Minibinder design against a DUF6950 domain-containing protein

The starting design was an 85-residue minibinder that laid its β-sheet against a DUF6950 domain-containing protein from Ascidiaceihabitans. All structures and binding effects described here were computed, and none was tested experimentally.

Target sequence: MTFTRLPDWRKHLLAYLQQTARTPFEEGLNDCALFVAGGVLAMTGHDFAAPYRGQYSTTVGGMRLLRDNGFADHIALAKSHLPTKPLAFANVGDAAVMPSSDGPALGIVQGPNVYVLAPSGLAHLPLTNATEILGV

Starting binder sequence: QLFDVDVKAKISDKSIDVTATINGKAELKATFDKNPEEDSLKATFKAPGFDADVTFTLNGDYIVIFIRLKNGNSDIFQYDLEDLQ

Binder strands 4 and 5 met the target around Gln110, Pro112, Asn113 and His124. On strand 6, binder Phe66 rested against target Leu122, Ala123 and His124. Strand 7 ran beside a target helix, with binder Asp75 forming a salt bridge to Arg22, binder Ile76 touching Leu17 and nearby Tyr115, and binder Gln78 touching Leu14. Each variant was built on, and compared with, the incumbent, the best design up to that point.

1. K42R, F66V and R68M together were predicted to be very harmful. Binder Lys42 had hydrogen-bonded to target Asn113, Phe66 had covered the target strand from Leu122 to His124, and Arg68 had hydrogen-bonded to target Ser120 and the Leu122 backbone. The variant could not be placed reliably on the target. Valine covers less surface than phenylalanine and methionine lacks arginine's hydrogen-bond donors, so either could have contributed.

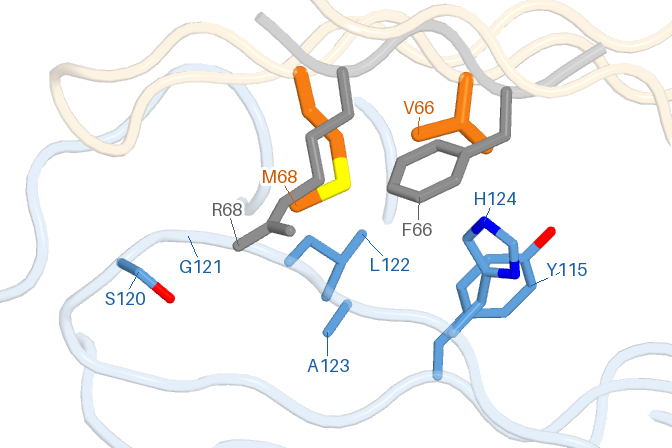
F66V and R68M near target Tyr115 and Ser120 to His124, with old side chains gray, new ones orange and target residues blue. The close-ups each come from a single predicted structure, whose polar contacts are dashed; a bond that most other predictions lack is treated as absent in the text.

2. Combining Q1Y, S40V and V64Y gave a much poorer predicted binder. Binder position 1 lost a marginal contact with target Arg22, while Val40 on strand 4 and Tyr64 on strand 6 still met target Pro112 and Gln110, respectively. Binder Thr57 lost its hydrogen bond to target Asn113. Crowding by Tyr64 was possible, but these modest contact changes did not explain so large a decline.

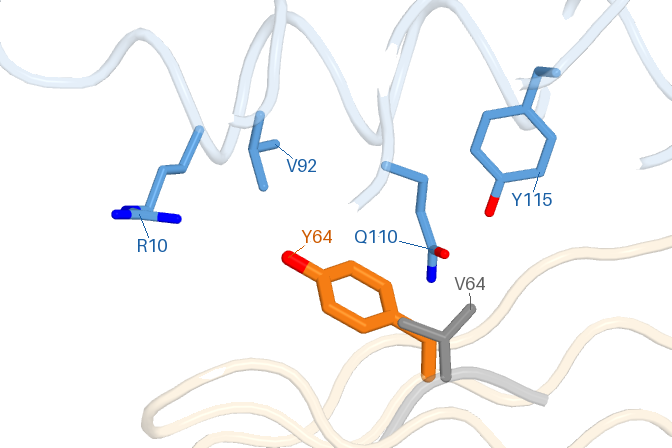
V64Y with target Arg10, Val92, Gln110 and Tyr115.

3. E38N, N73R and I76L were jointly expected to help. On binder strand 4, Asn38 reached target Gly111, where glutamate had made no lasting contact. Arg73 remained peripheral. Leu76 kept isoleucine's contacts and backbone hydrogen bond to target Gln18, and now also packed against that residue. Binder Asn59 and Tyr62 engaged target Arg10, and Tyr62 also met Leu14, while contacts with target Pro112 and Asn113 thinned. A closer fit to the helix may have mattered, though no substitution was isolated. This variant became the incumbent.

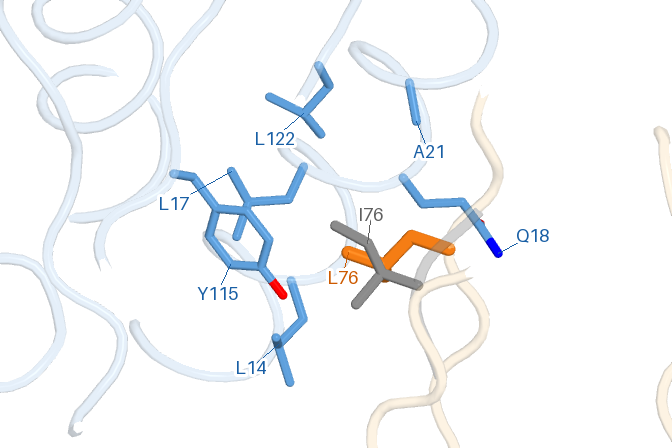
I76L among target Leu14, Leu17, Gln18, Ala21, Tyr115 and Leu122.

4. Q78Y alone produced a better predicted binder. At this strand 7 position, glutamine had touched only target Leu14, whereas tyrosine spanned Leu14, Ala15 and Gln18. A broad, flat ring probably buried more of this partly nonpolar helix face, outweighing the lost contact between binder Leu76 and target Leu17. Tyr78 was carried forward in the new incumbent.

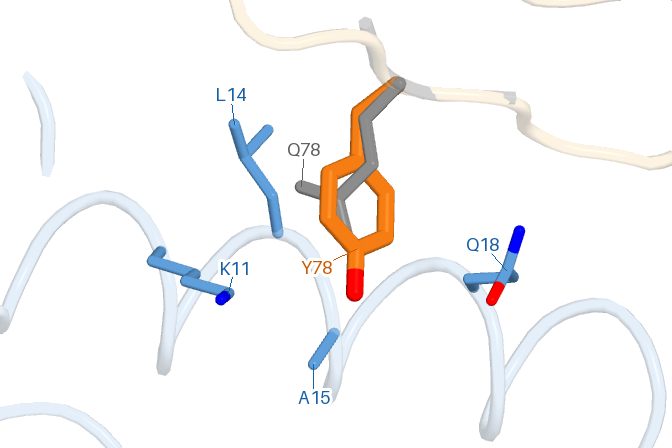
Q78Y beside target Lys11, Leu14, Ala15 and Gln18.

5. Y78K was expected to hurt badly. With the ring that had covered the target helix gone, the model found no dependable binding arrangement. Lysine offered little flat surface and would have brought a positive charge near target Arg10 and Lys11, both plausible reasons for the decline.

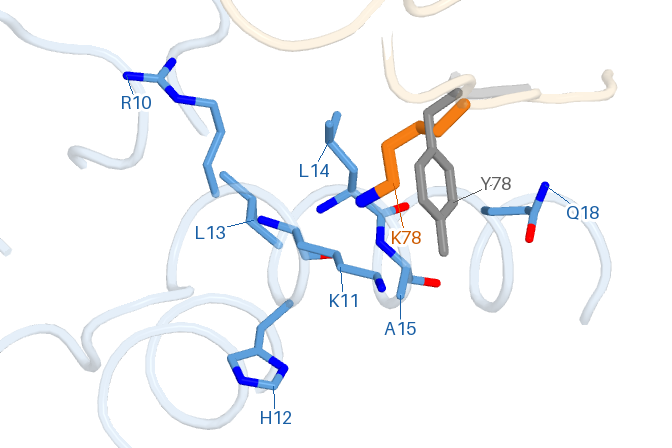
Y78K laid onto the earlier design's pose, with target Arg10 to Ala15 and Gln18.

6. Y78F was predicted to be harmless, with no clear gain. Binder Phe78 covered target Leu14, Ala15 and Gln18 just as tyrosine had, suggesting that the ring mattered and the hydroxyl was dispensable. The incumbent kept Tyr78.

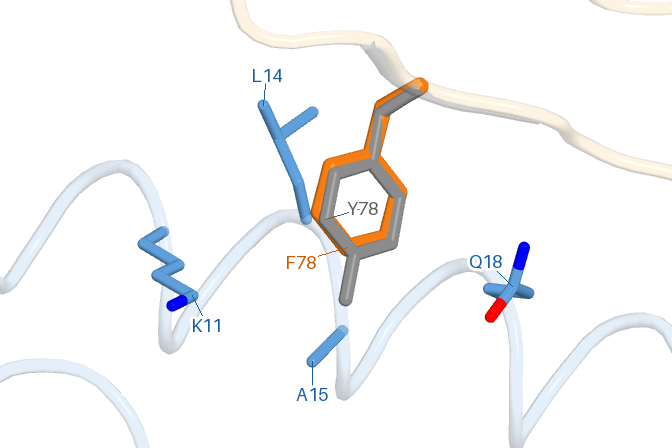
Y78F against target Lys11, Leu14, Ala15 and Gln18.

7. The variant carrying E37Q, S74D and Y78T was a far poorer predicted binder. Binder loop position 37 lost a faint contact with target Arg10. Asp74 preserved serine's hydrogen bond to the target Leu122 backbone and added contact with Ala21. Thr78 reached only target Leu14, leaving Ala15 and Gln18 without the ring's cover. That loss was the likeliest cause, although the other substitutions could have shared the blame.

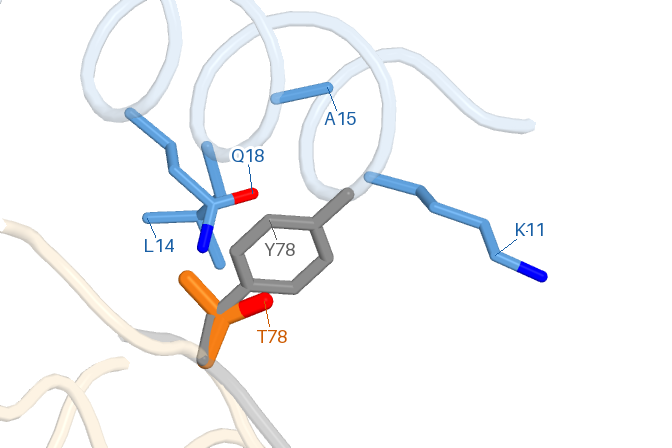
Y78T with target Lys11, Leu14, Ala15 and Gln18.

8. D39S was predicted to be neutral. Binder Asp39 on strand 4 had no consistent partner, and serine only grazed target Pro112, so the charge seemed unimportant. Binder Asn38 lost the contact it made with target Val92 in the incumbent, at no evident cost.

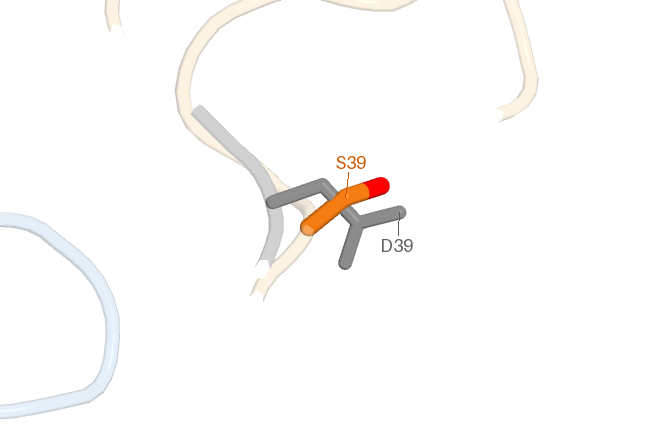
D39S, with no target residue near enough to be drawn.

9. K29T was expected neither to help nor to hurt. Threonine generally suits a β-strand, but neither it nor lysine engaged the target from binder strand 3.

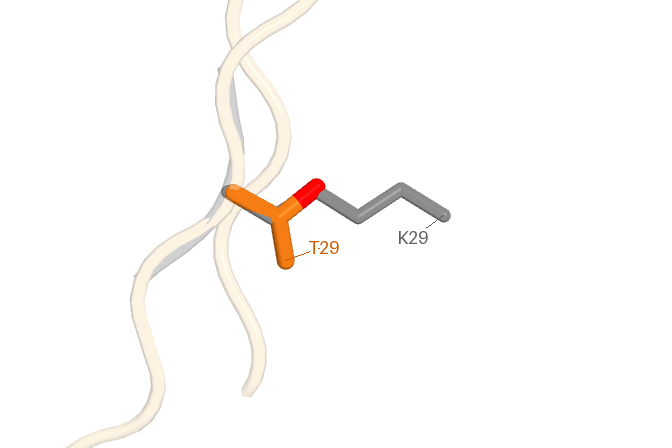
K29T, with no target residue in drawing range.

10. Together, N59Q, D75L and Y78V were predicted to be strongly harmful. On binder strand 5, Gln59 hydrogen-bonded to the target Gln110 backbone instead of Arg10. Nonpolar Leu75 could not replace the salt bridge to target Arg22, and the smaller Val78 missed target Ala15. Binder Leu76 also lost its backbone hydrogen bond to target Gln18. The hold on the helix appeared to loosen along its length, with no single cause separable.

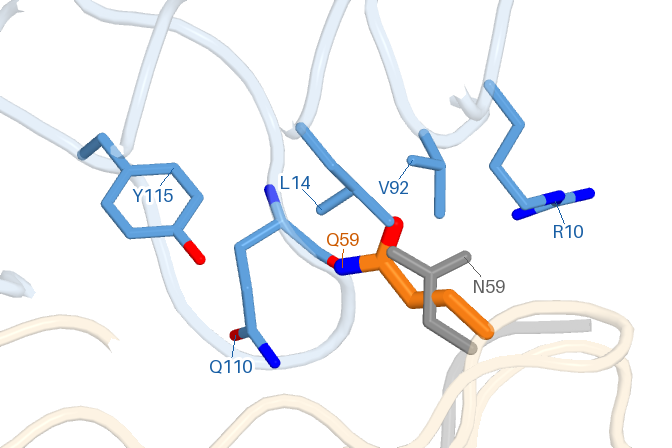
N59Q near target Arg10, Leu14, Val92, Gln110 and Tyr115.

11. K42E left a predicted binder about as good as the incumbent. Binder Lys42 had only brushed target His124, while glutamate lay against Pro112 and hydrogen-bonded to Asn113. Binder Asp39 also gained a salt bridge to target Arg10. These additions brought no clear benefit, perhaps because exposed polar pairs compete with water.

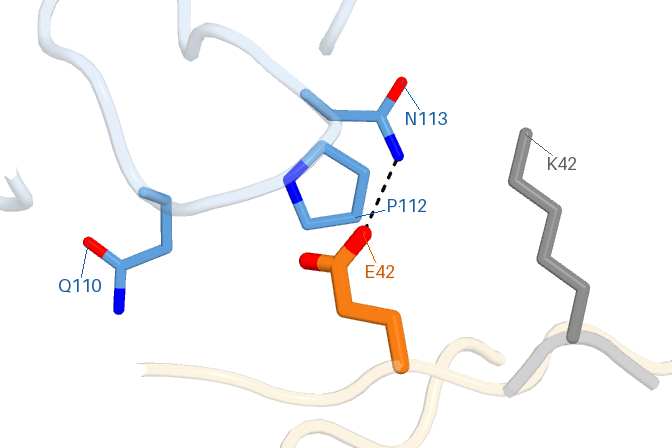
K42E with target Gln110, Pro112 and Asn113, the old binder laid onto the new pose.

12. D17T, K29T and D39S were predicted to be harmless as a set. These positions on binder strands 2, 3 and 4 had no persistent target contact before or after, which probably explained why their charges could be removed.

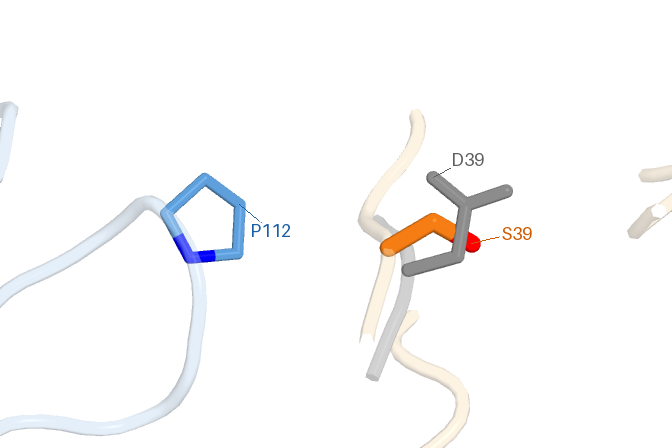
D39S near target Pro112.

13. With D4E, D6E and D39S, no real change in binding was expected. The glutamates near the binder's N-terminus kept their charge and stayed off the target, while Ser39 skimmed target Pro112. Binder Arg68 regained a hydrogen bond to the target Leu122 backbone without evident benefit.

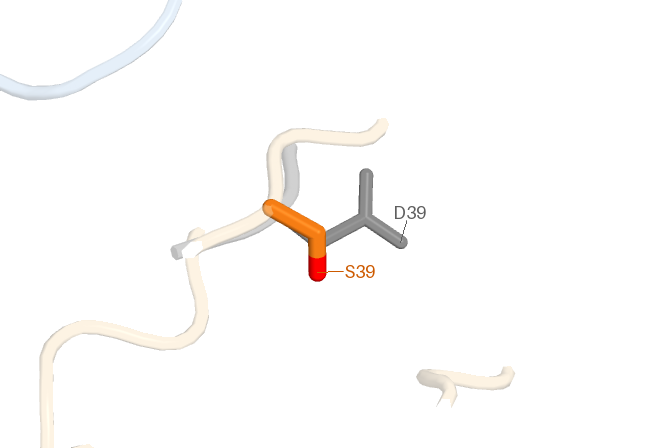
D39S, shown without target residues because none lay close enough.

14. N71D was predicted to be inconsequential. Asparagine and aspartate in this binder loop both made only glancing contact with target Ser120, so the new charge had no apparent partner.

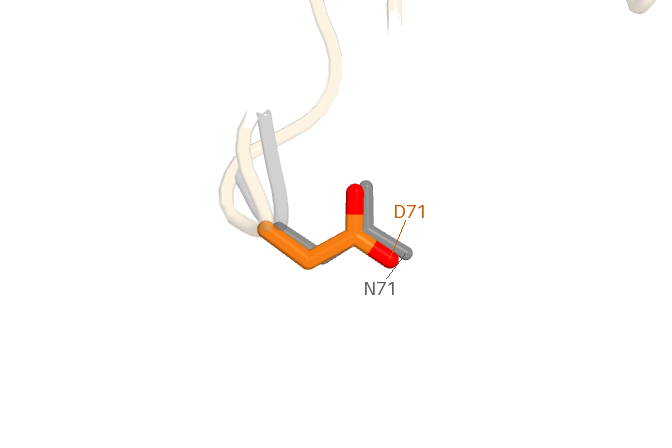
N71D, with no target residue close enough to show.

15. The combination of N38S, K42W and F77W was predicted to be harmless but no help. Binder Ser38 gave up asparagine's contact with target Val92 and its hydrogen bond to the Gln110 backbone. Trp42 gained packing against target Pro112 and Asn113, while Trp77, like phenylalanine, scarcely reached target Gln18 and Arg22. Gains and losses may have cancelled, or each may have been small.

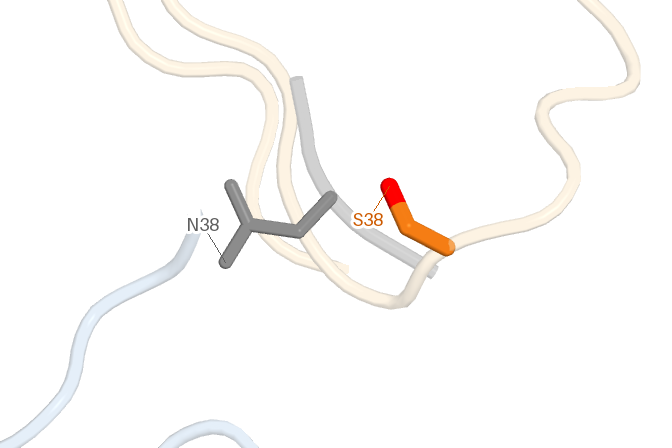
N38S, the old binder laid onto the new pose, with no target residue near enough to draw.

16. N38P, R68V and D75N yielded a comparable predicted binder. Binder Pro38 lost the hydrogen bond to target Gln110 but nestled against Val92 and Gly111. Val68 gave up arginine's packing on target Ala123. Asn75 replaced the salt bridge to target Arg22 with a hydrogen bond, suggesting that an uncharged polar partner could suffice, at least in this combination.

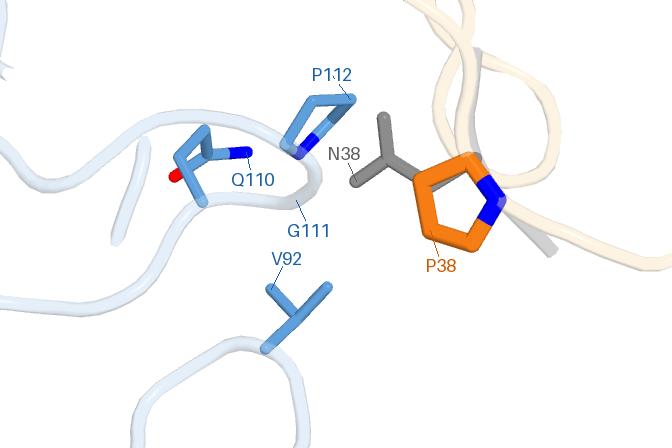
N38P with target Val92, Gln110, Gly111 and Pro112.

17. D75E was expected to make little difference. The longer side chain on binder strand 7 kept the salt bridge to target Arg22, though it no longer packed against that residue. The flexible arginine apparently accommodated either acid.

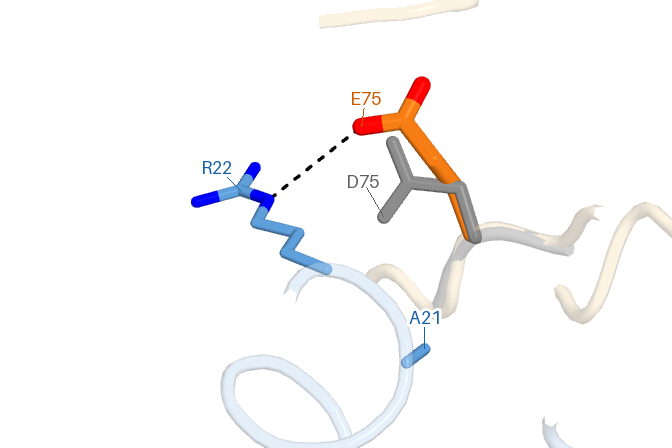
D75E beside target Ala21 and Arg22.

The best design overall was variant 4, carrying E38N, N73R, I76L and Q78Y. It was a far better predicted binder than the starting design, and its interface was modeled with confidence.

Final binder sequence: QLFDVDVKAKISDKSIDVTATINGKAELKATFDKNPENDSLKATFKAPGFDADVTFTLNGDYIVIFIRLKNGRSDLFYYDLEDLQ

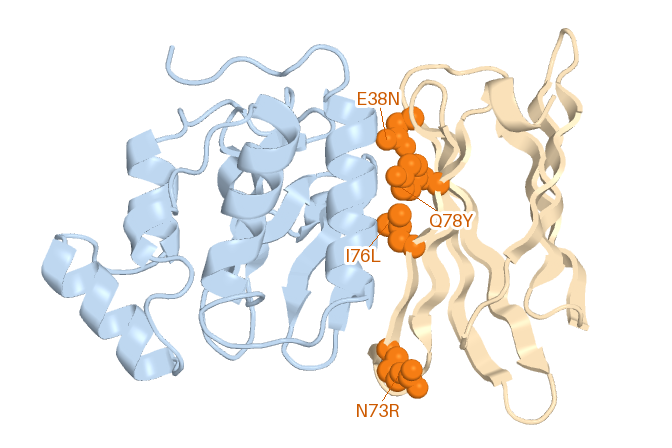
The final complex, with the target pale blue, the binder pale orange and side chains differing from the start as orange spheres.

The predictions favored a binder that covered the target helix from Arg10 to Arg22 while holding the neighboring strand around Leu122. The clearest preference was for an aromatic ring, tyrosine or phenylalanine, at binder position 78, over target Leu14, Ala15 and Gln18. Glutamine was poorer there and lysine far poorer, and threonine and valine appeared only in much poorer combinations. Binder Asn59, Tyr62, Val64 and Leu76 supplied further polar and nonpolar contacts along the helix. Binder position 75 appeared to suit an acid or amide able to pair with target Arg22.

On the target strand, binder Ser74 hydrogen-bonded to the Leu122 backbone, and binder Phe66 covered Tyr115 and Leu122 to His124. Keeping that ring looked prudent, since positions 42 and 68 tolerated other substitutions, although F66V was never tried alone. Tyrosine at binder position 64 and leucine at 75 were also suspect, on evidence from combinations only. Binder positions 38, 39 and 42 and those away from the interface were permissive. Above all, the predictions favored keeping an aromatic residue at 78 and avoiding a small or positively charged one.